# Mutations in a minibinder against a Micromonospora DUF6924 protein

A leucine in a target loop marks the site examined here, with several binder side chains gathered against it. The target is a DUF6924 domain-containing protein from Micromonospora, possibly a single domain of it, and the binder is a helical miniprotein of 85 residues. All structures and binding outcomes are computational estimates, and none has been measured.

Target: MWLAGGHGCRGTVGPGGENRRHVPLPRPHDLTSLVLRTDFTDDTAWDRLKAAIDSADDVSGATYVSDPAYAGVSIQTLVDIDAAANERDRVCYLFLADATTMTDDEQRLLAVDLWGEPGRTFRMPPHAYAEVSANLATANMSFEEFADAADQSGTYRGLADG

Starting binder: MSLQENINEAASKLRKVENPFANPEKAIDFLEDIAGNPEKLLKALKLLKIQYVKIFLSGNPSEEIEEVIEKLEELIEEVEEELEE

A model of the two together, with the target as the first chain:
């Protein structure tokens, strides 16, 4: 299993460097992915994003977190938090709903690798969420494979343009 | 037929797939790891079905992909029946 039996997230807990000031990232529900809000300037845009993701199918689902404590958080901070977490608390990848997501006509999320190539990213519109989440959660494809498949704009648009 | 036998059949059909958007051996390993948890297995099967349906509809249909989809549907029904007991 990606989270239970994967090469990096399960067996690579480093020397204890945990700091009580660093709360682990929120864990997604089983076989969903974390969608973490980092821009709080437009609640309507956030609601529209959630609706766009949820309308793709009723199986995948997402774990949405809208906590102002994450406002404007940097990718490096997210990498550091997850790297310091206990193995079972590691999130390993997530999707950011950032300022670009909220203002973009395509509502593109920012996918972030926290484990294989920490800090690597690609953009992804909400209609591709179900495909990407399903593959990452079941370990059928890796983050790197999606990031490598992104187009010249850095966007993975799904297997079929849809 | 037992759940393990059905997973073995799904693995057999998965191994026939050659497609750049599929990793059959990783999918098989994942299903075997979670086979002891029917609720999680059910969701995993549905998620894998979504992927294989998407490959089929993207203009790369094949008999092998279609057989995987059909087997996943059978497995989903069987696990749903077990959860209703």
């Amino acid at each position: 299993m990606w989270l239970a039996g994967g090469h990096g997230c399960r067996g690579t807990v480093g020397p204890g460097g945990e700091n009580r000031r660093h709360v682990p990232l929120p864990r997604p529900h089983d076989l969903t992915s974390l969608v973490l809000r980092t821009d709080f300037t437009d609640d309507t845009a956030w609601d529209r994003l959630k609706a766009a993701i949820d309308s793709a199918d009723d199986v995948s689902g997402a774990t949405y977190v809208s906590d102002p404590a994450y406002a404007g958080v940097s990718i490096q901070t997210l990498v550091d938090i997850d790297a310091a977490a206990n193995e079972r608390d590691r999130v390993c990848y997530l999707f950011l709903a950032d300022a670009t997501t909220m203002t973009d006509d395509e509502q593109r999320l920012l996918a972030v690798d926290l484990w294989g190539e920490p800090g690597r990213t690609f953009r992804m519109p909400p209609h591709a969420y179900a495909e990407v989440s399903a593959n990452l959660a079941t370990a059928n494809m890796s983050f790197e494979e999606f990031a490598d498949a992104a187009d010249q704009s850095g966007t993975y648009r799904g297997l079929a343009d849809g | 037929m037992s759940l393990q036998e059905n997973i073995n059949e799904a693995a057999s059909k998965l191994r026939k797939v050659e497609n750049p958007f599929a990793n059959p051996e990783k999918a098989i390993d994942f299903l075997e790891d979670i086979a002891g948890n029917p609720e999680k297995l059910l969701k995993a099967l549905k998620l894998l079905k979504i992927q294989y349906v998407k490959i089929f509809l993207s203009g790369n249909p094949s008999e092998e992909i279609e057989e995987v989809i059909e087997k996943l549907e059978e497995l989903i029904e069987e696990v749903e029946e077990e959860l209703e007991e």

That leucine is target L31. Binder helices 2 and 3 meet it and target T138, and helix 3 continues past target V59, N135, E131 and L159. Mutations always refer to the binder, and each mutant is built on and compared with the running best, initially the starting design.

## A27K and K40R

Once A27K and K40R are introduced, the binder is predicted to become far weaker. Previously, A27 in helix 2 grazes target N140, and K40 in helix 3 lies against target L31. The mutant has no reliable pose, so neither mutation can be singled out, and both are discarded.

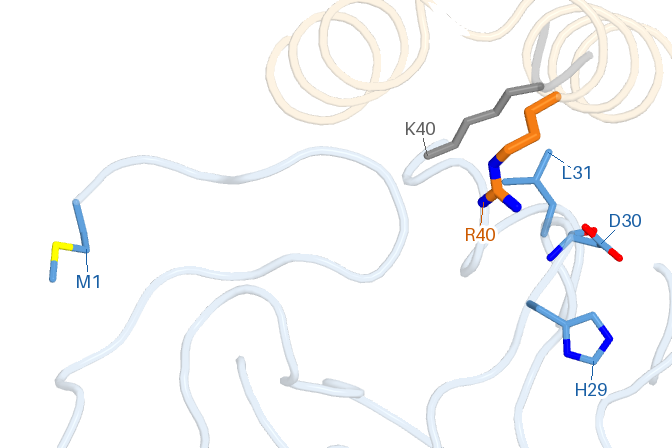
K40R near target D30 and L31, with the old side chain gray, the new one orange and target residues blue. Throughout, dashed lines are the polar contacts of just the one model drawn; the text follows the consensus of the predictions, so the two can differ.

## N23S and K43W

Here N23S and K43W are examined. Predicted binding is greatly diminished, and both are dropped. Loop residue N23 originally makes a backbone hydrogen bond to target N140, while K43 in helix 3 rests on target L31 and V59. A rigid indole may fit poorly there, but no trustworthy pose is available to check this.

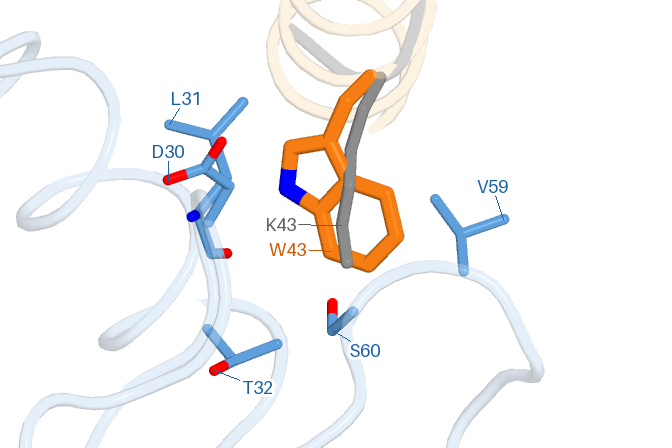
K43W, laid onto the earlier pose, near target L31, V59 and S60.

## K13A and A27T

The predicted effect of K13A and A27T on affinity is beneficial, and this mutant becomes the running best. Position 13, in helix 1, has no stable target contact either way. T27 gains a hydrogen bond to the backbone of target A139, which alanine's side chain cannot make, and binder F21 settles against target E145. Threonine is the likelier contributor, though it is not tested alone.

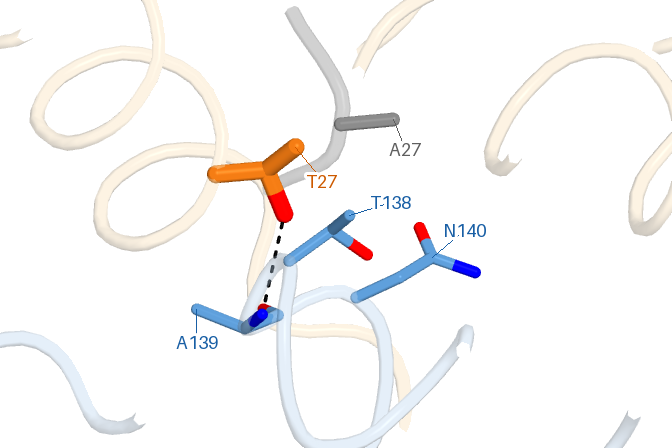
A27T beside target T138, A139 and N140.

## N23D, A44Q and K54L

After N23D, A44Q and K54L, the binder is predicted to bind far more loosely, and none is retained. The original residues make only glancing contacts with the target: N23 with A139 and N140, A44 with L31 and T138, and K54 with E131 and L159. The mutant cannot be placed confidently, leaving the cause unresolved.

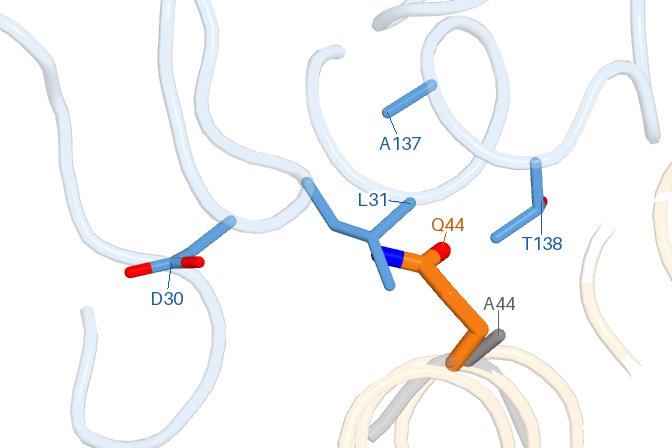
A44Q, laid onto the earlier pose, near target L31 and T138.

## K40L

Should K40L be made, recognition of the target is expected to improve, so it joins the running best. Lysine lies against target L31, whereas leucine covers both L31 and D30. Since this mutation stands alone, the gain is its own, plausibly because a branched hydrocarbon shields the target leucine without bringing a charge into the contact.

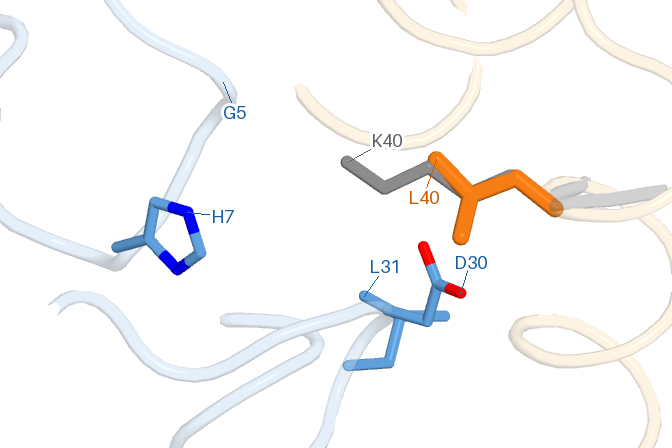
K40L beside target D30 and L31.

## T27A, L40V and S58T

Once T27A, L40V and S58T are introduced, the modelled binder becomes weaker, and the running best stands. A27 leans on target N140 but forfeits the hydrogen bond to A139. The shorter V40 keeps target L31 and loses D30. T58, in helix 3, firms up a faint contact with target L159. The losses apparently outweigh this and other new contacts.

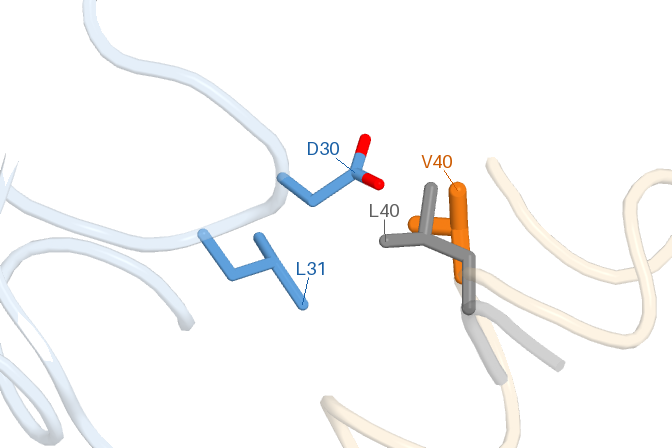
L40V beside target D30 and L31.

## K26R, F30L and D33E

Here K26R, F30L and D33E, all in helix 2, are examined. Predicted binding is enhanced, and all are kept. R26 rests on target A139, which lysine only brushes. L30 retains target L31 and T138 while giving up G6, and E33 loses aspartate's faint contact with target W2. Binder T27 adds a hydrogen bond to the target T138 backbone, suggesting that the helix seats better.

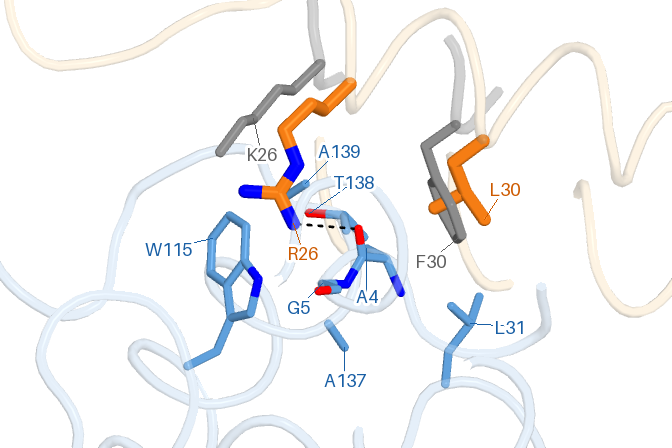
F30L and K26R near target L31, W115, T138 and A139.

## L40M and L48Y

The computed effect of L40M and L48Y on affinity is strongly detrimental, and neither is kept. M40 preserves leucine's contacts. Y48, in helix 3, hydrogen-bonds to the target T138 backbone but loses leucine's contact with N140. Meanwhile, binder T27 loses both its backbone partners, so the larger ring may be displacing helix 2.

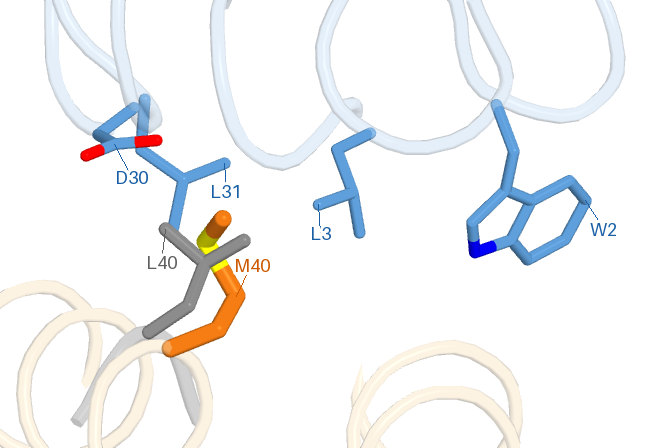
L40M near target D30 and L31.

## Y52Q and K54Y

After Y52Q and K54Y in helix 3, the binder is expected to bind much more loosely, and both are rejected. Q52 gives up tyrosine's packing and hydrogen bond with target N140. Y54 lies on target E131 and L159 but cannot replace the salt bridge lysine now makes with E131. Binder T27 and Q51 find N140 instead, apparently a poor exchange, as T27 leaves the target backbone.

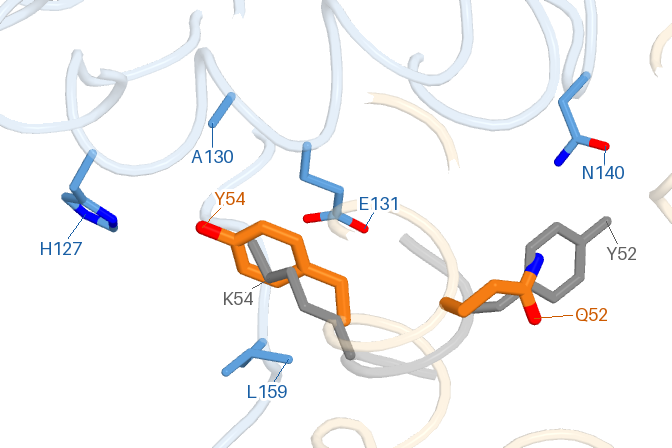
K54Y and Y52Q near target E131, N140 and L159.

## N19K, E66K and E82I

Should N19K, E66K and E82I be made, predicted recognition improves, and all enter the running best. Loop position 19 loses its hydrogen bond to target E145, while positions 66 and 82, in helix 4, have no lasting target contact before or after. The contacts do not explain this gain.

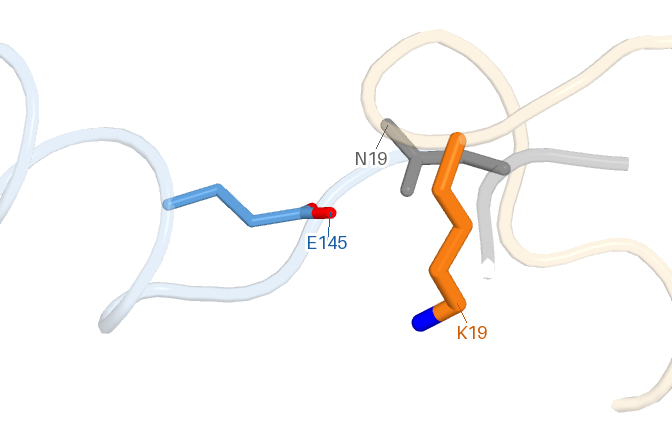
N19K near target E145.

## A44L and S58V

Once A44L and S58V are introduced, the binder is predicted to become far weaker, and both are set aside. L44 presses on target L31 and T138, which alanine only skims, while V58 merely grazes target L159. Binder L30 loses target L31 and binder R26 loses target A139, suggesting that added bulk crowds out helix 2.

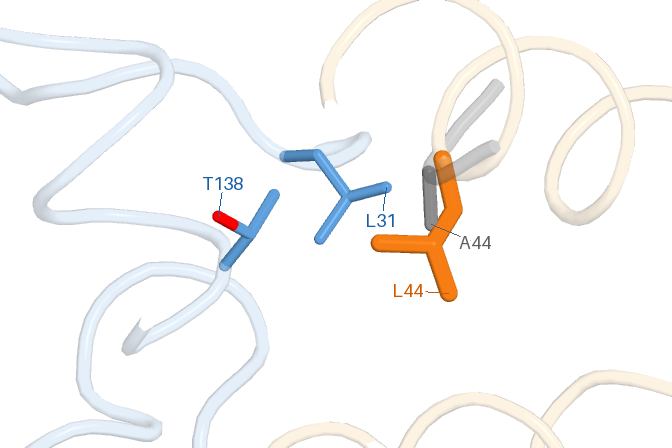
A44L beside target L31 and T138.

## E33I and K54Q

Here E33I and K54Q are examined. Modelled binding is sharply diminished, so the running best is unchanged. I33 gains a contact with target L3, but neutral Q54 trades the salt bridge with target E131 for a slight touch. Losing the charge pair is a plausible cause, although the mutations are not separated.

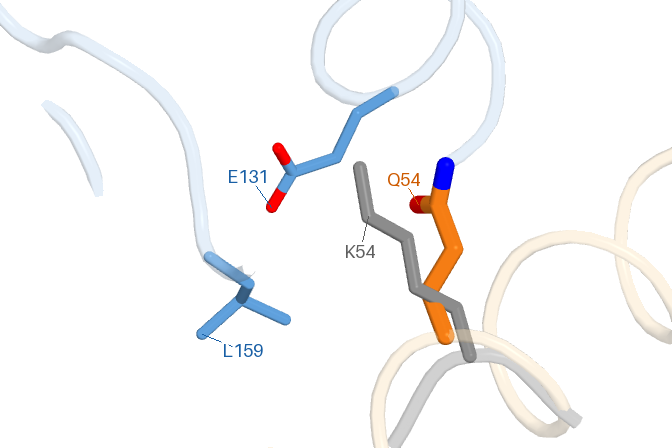
K54Q near target E131 and L159.

## K43E, Q51K and Y52F

The expected effect of K43E, Q51K and Y52F on affinity is severely detrimental, and all are discarded. Each replaces a hydrogen-bonding residue in helix 3: K43 bonds to the backbone of target D30 and S60, Q51 to target N135, and Y52 to target N140. No dependable pose emerges to show which matters most.

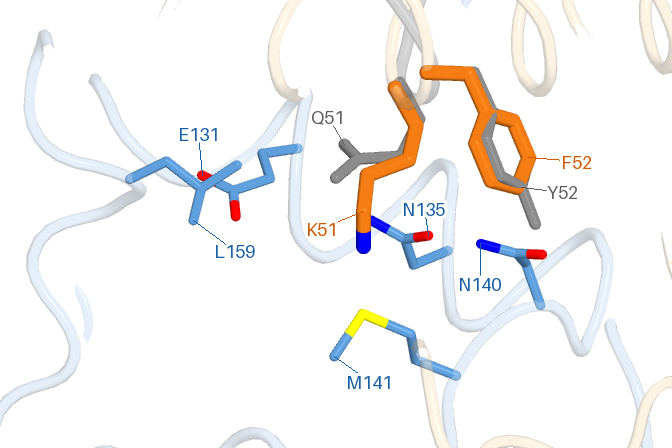
Q51K and Y52F, laid onto the earlier pose, near target E131, N135 and N140.

## K19R and L30F

After K19R and L30F, the binder is predicted to bind more loosely, and neither is adopted. Position 19 has no persistent contact either way, and F30 meets target L31 and T138 as leucine does. However, binder R26 leaves target W115 and A139, and binder T27 loses its bond to target T138. The ring may hold helix 2 slightly away.

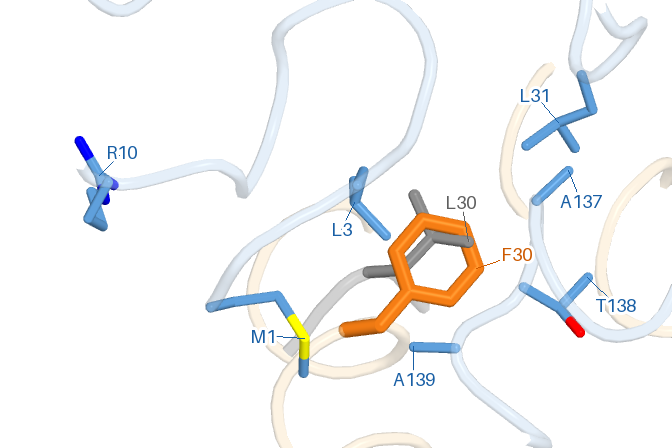
L30F near target L31, A137 and T138.

## A44F

Should A44F be made, recognition is predicted to deteriorate, so alanine stays. Phenylalanine turns a light touch on target L31 and T138 into full packing, but binder L30 loses L31. This single mutation supports the inference that a large residue here competes with an existing contact.

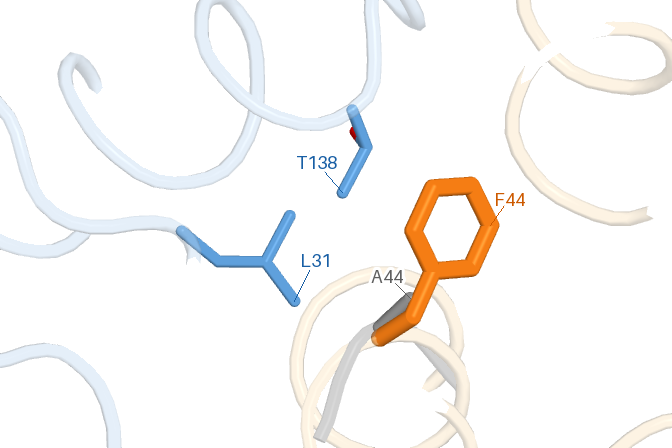
A44F beside target L31 and T138.

## F21L, D29Q and Y52S

Once F21L, D29Q and Y52S are introduced, the computed binder becomes much weaker, and none is carried forward. Positions 21 and 29, lacking steady contacts beforehand, just brush target N140 and R10, respectively. S52 loses target N140, and binder T27 again loses its backbone bonds. As with Y52Q, this hints that the tyrosine helps hold the neighboring helix in place.

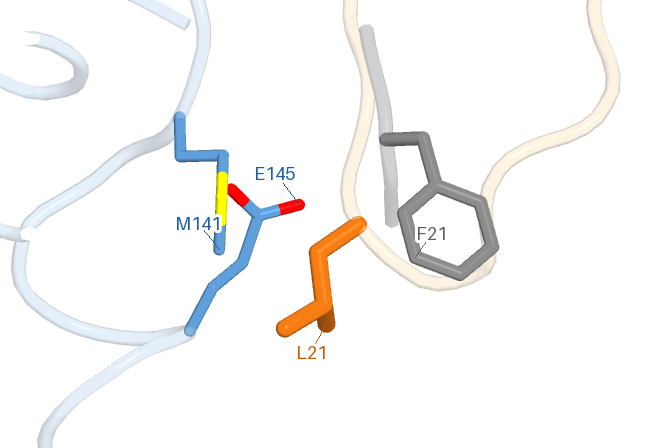
F21L near target M141 and E145.

## K49Y and S58I

Here K49Y and S58I in helix 3 are examined. Predicted binding is enhanced, giving a new running best. Position 49 makes no sustained contact either way. I58 packs against target L159 and D161, where serine only skims the surface, and binder E33 gains target W2. Isoleucine may supply reach that threonine and valine lack, though none is tested alone.

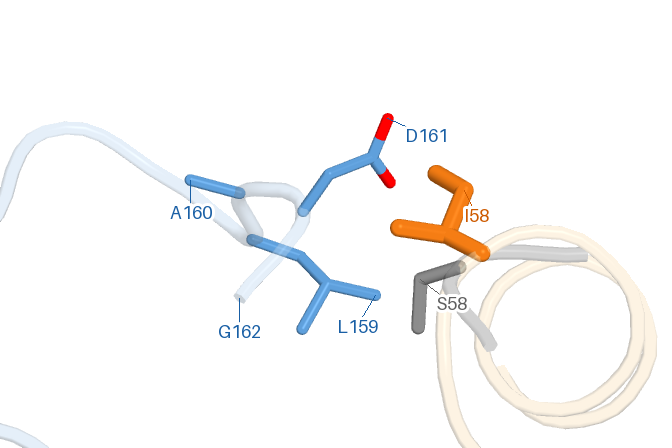
S58I beside target L159, A160 and D161.

## L30F, A44L and I55T

The predicted effect of L30F, A44L and I55T on affinity is strongly detrimental, and all are dropped. F30 loses leucine's contact with target W2, L44 presses on target L31 and T138, and T55 loses a faint contact with target L159. Binder K19, A22 and R26 also lose contacts, consistent with crowding that shifts the binder.

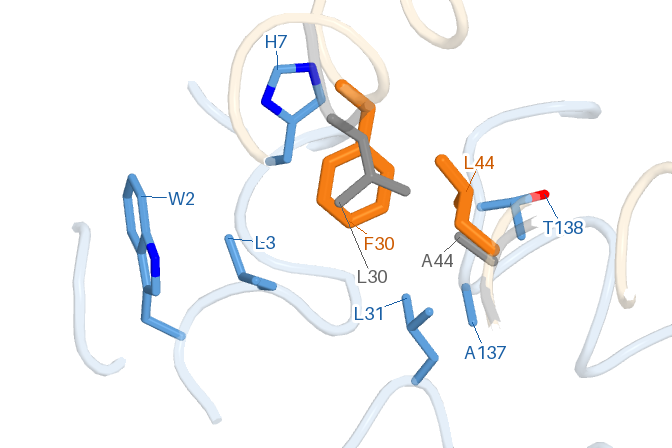
L30F and A44L near target W2, L31 and T138.

## The final design

The best design overall is the K49Y and S58I mutant, which also carries K13A, N19K, K26R, A27T, F30L, D33E, K40L, E66K and E82I. It has a confidently modelled interface and is predicted to bind far better than the start.

Final binder: MSLQENINEAASALRKVEKPFANPERTIDLLEEIAGNPELLLKALKLLYIQYVKIFLIGNPSEEIKEVIEKLEELIEEVEEILEE

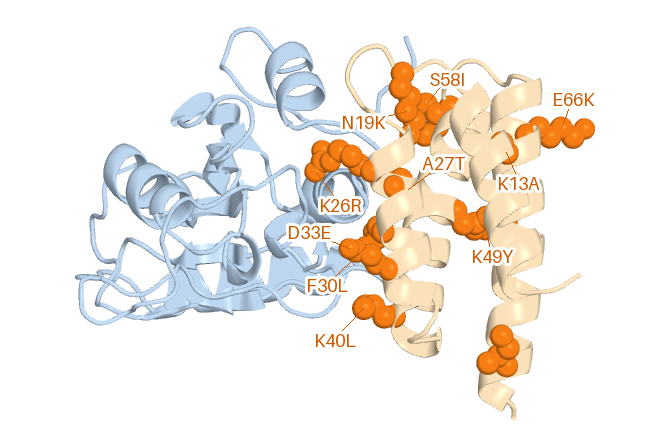
The final complex, with the target pale blue, the binder pale orange and side chains that differ from the start as orange spheres.

## What the predictions favor

Around target L31 and T138, the predictions favor moderately sized aliphatic side chains: leucines at binder positions 30, 40, 47 and 48, with a small alanine at 44. Isoleucine at 58 extends the packing to target L159 and D161, and arginine at 26 covers target W115 and A139.

The favored polar residues have specific partners. Binder T27 bonds to the backbone of target T138 and A139, and binder K43 to that of target D30 and S60. Binder Q51, Y52 and K54 pair with target N135, N140 and E131, respectively. Most of this evidence comes from combined mutations, and only K40L and A44F are isolated.

The changes to avoid are added bulk at 44, probably aromatic rings at 30 and 48, and removal of the tyrosine at 52 or the positive charge at 54. In these models, a new contact seldom pays when it dislodges established ones.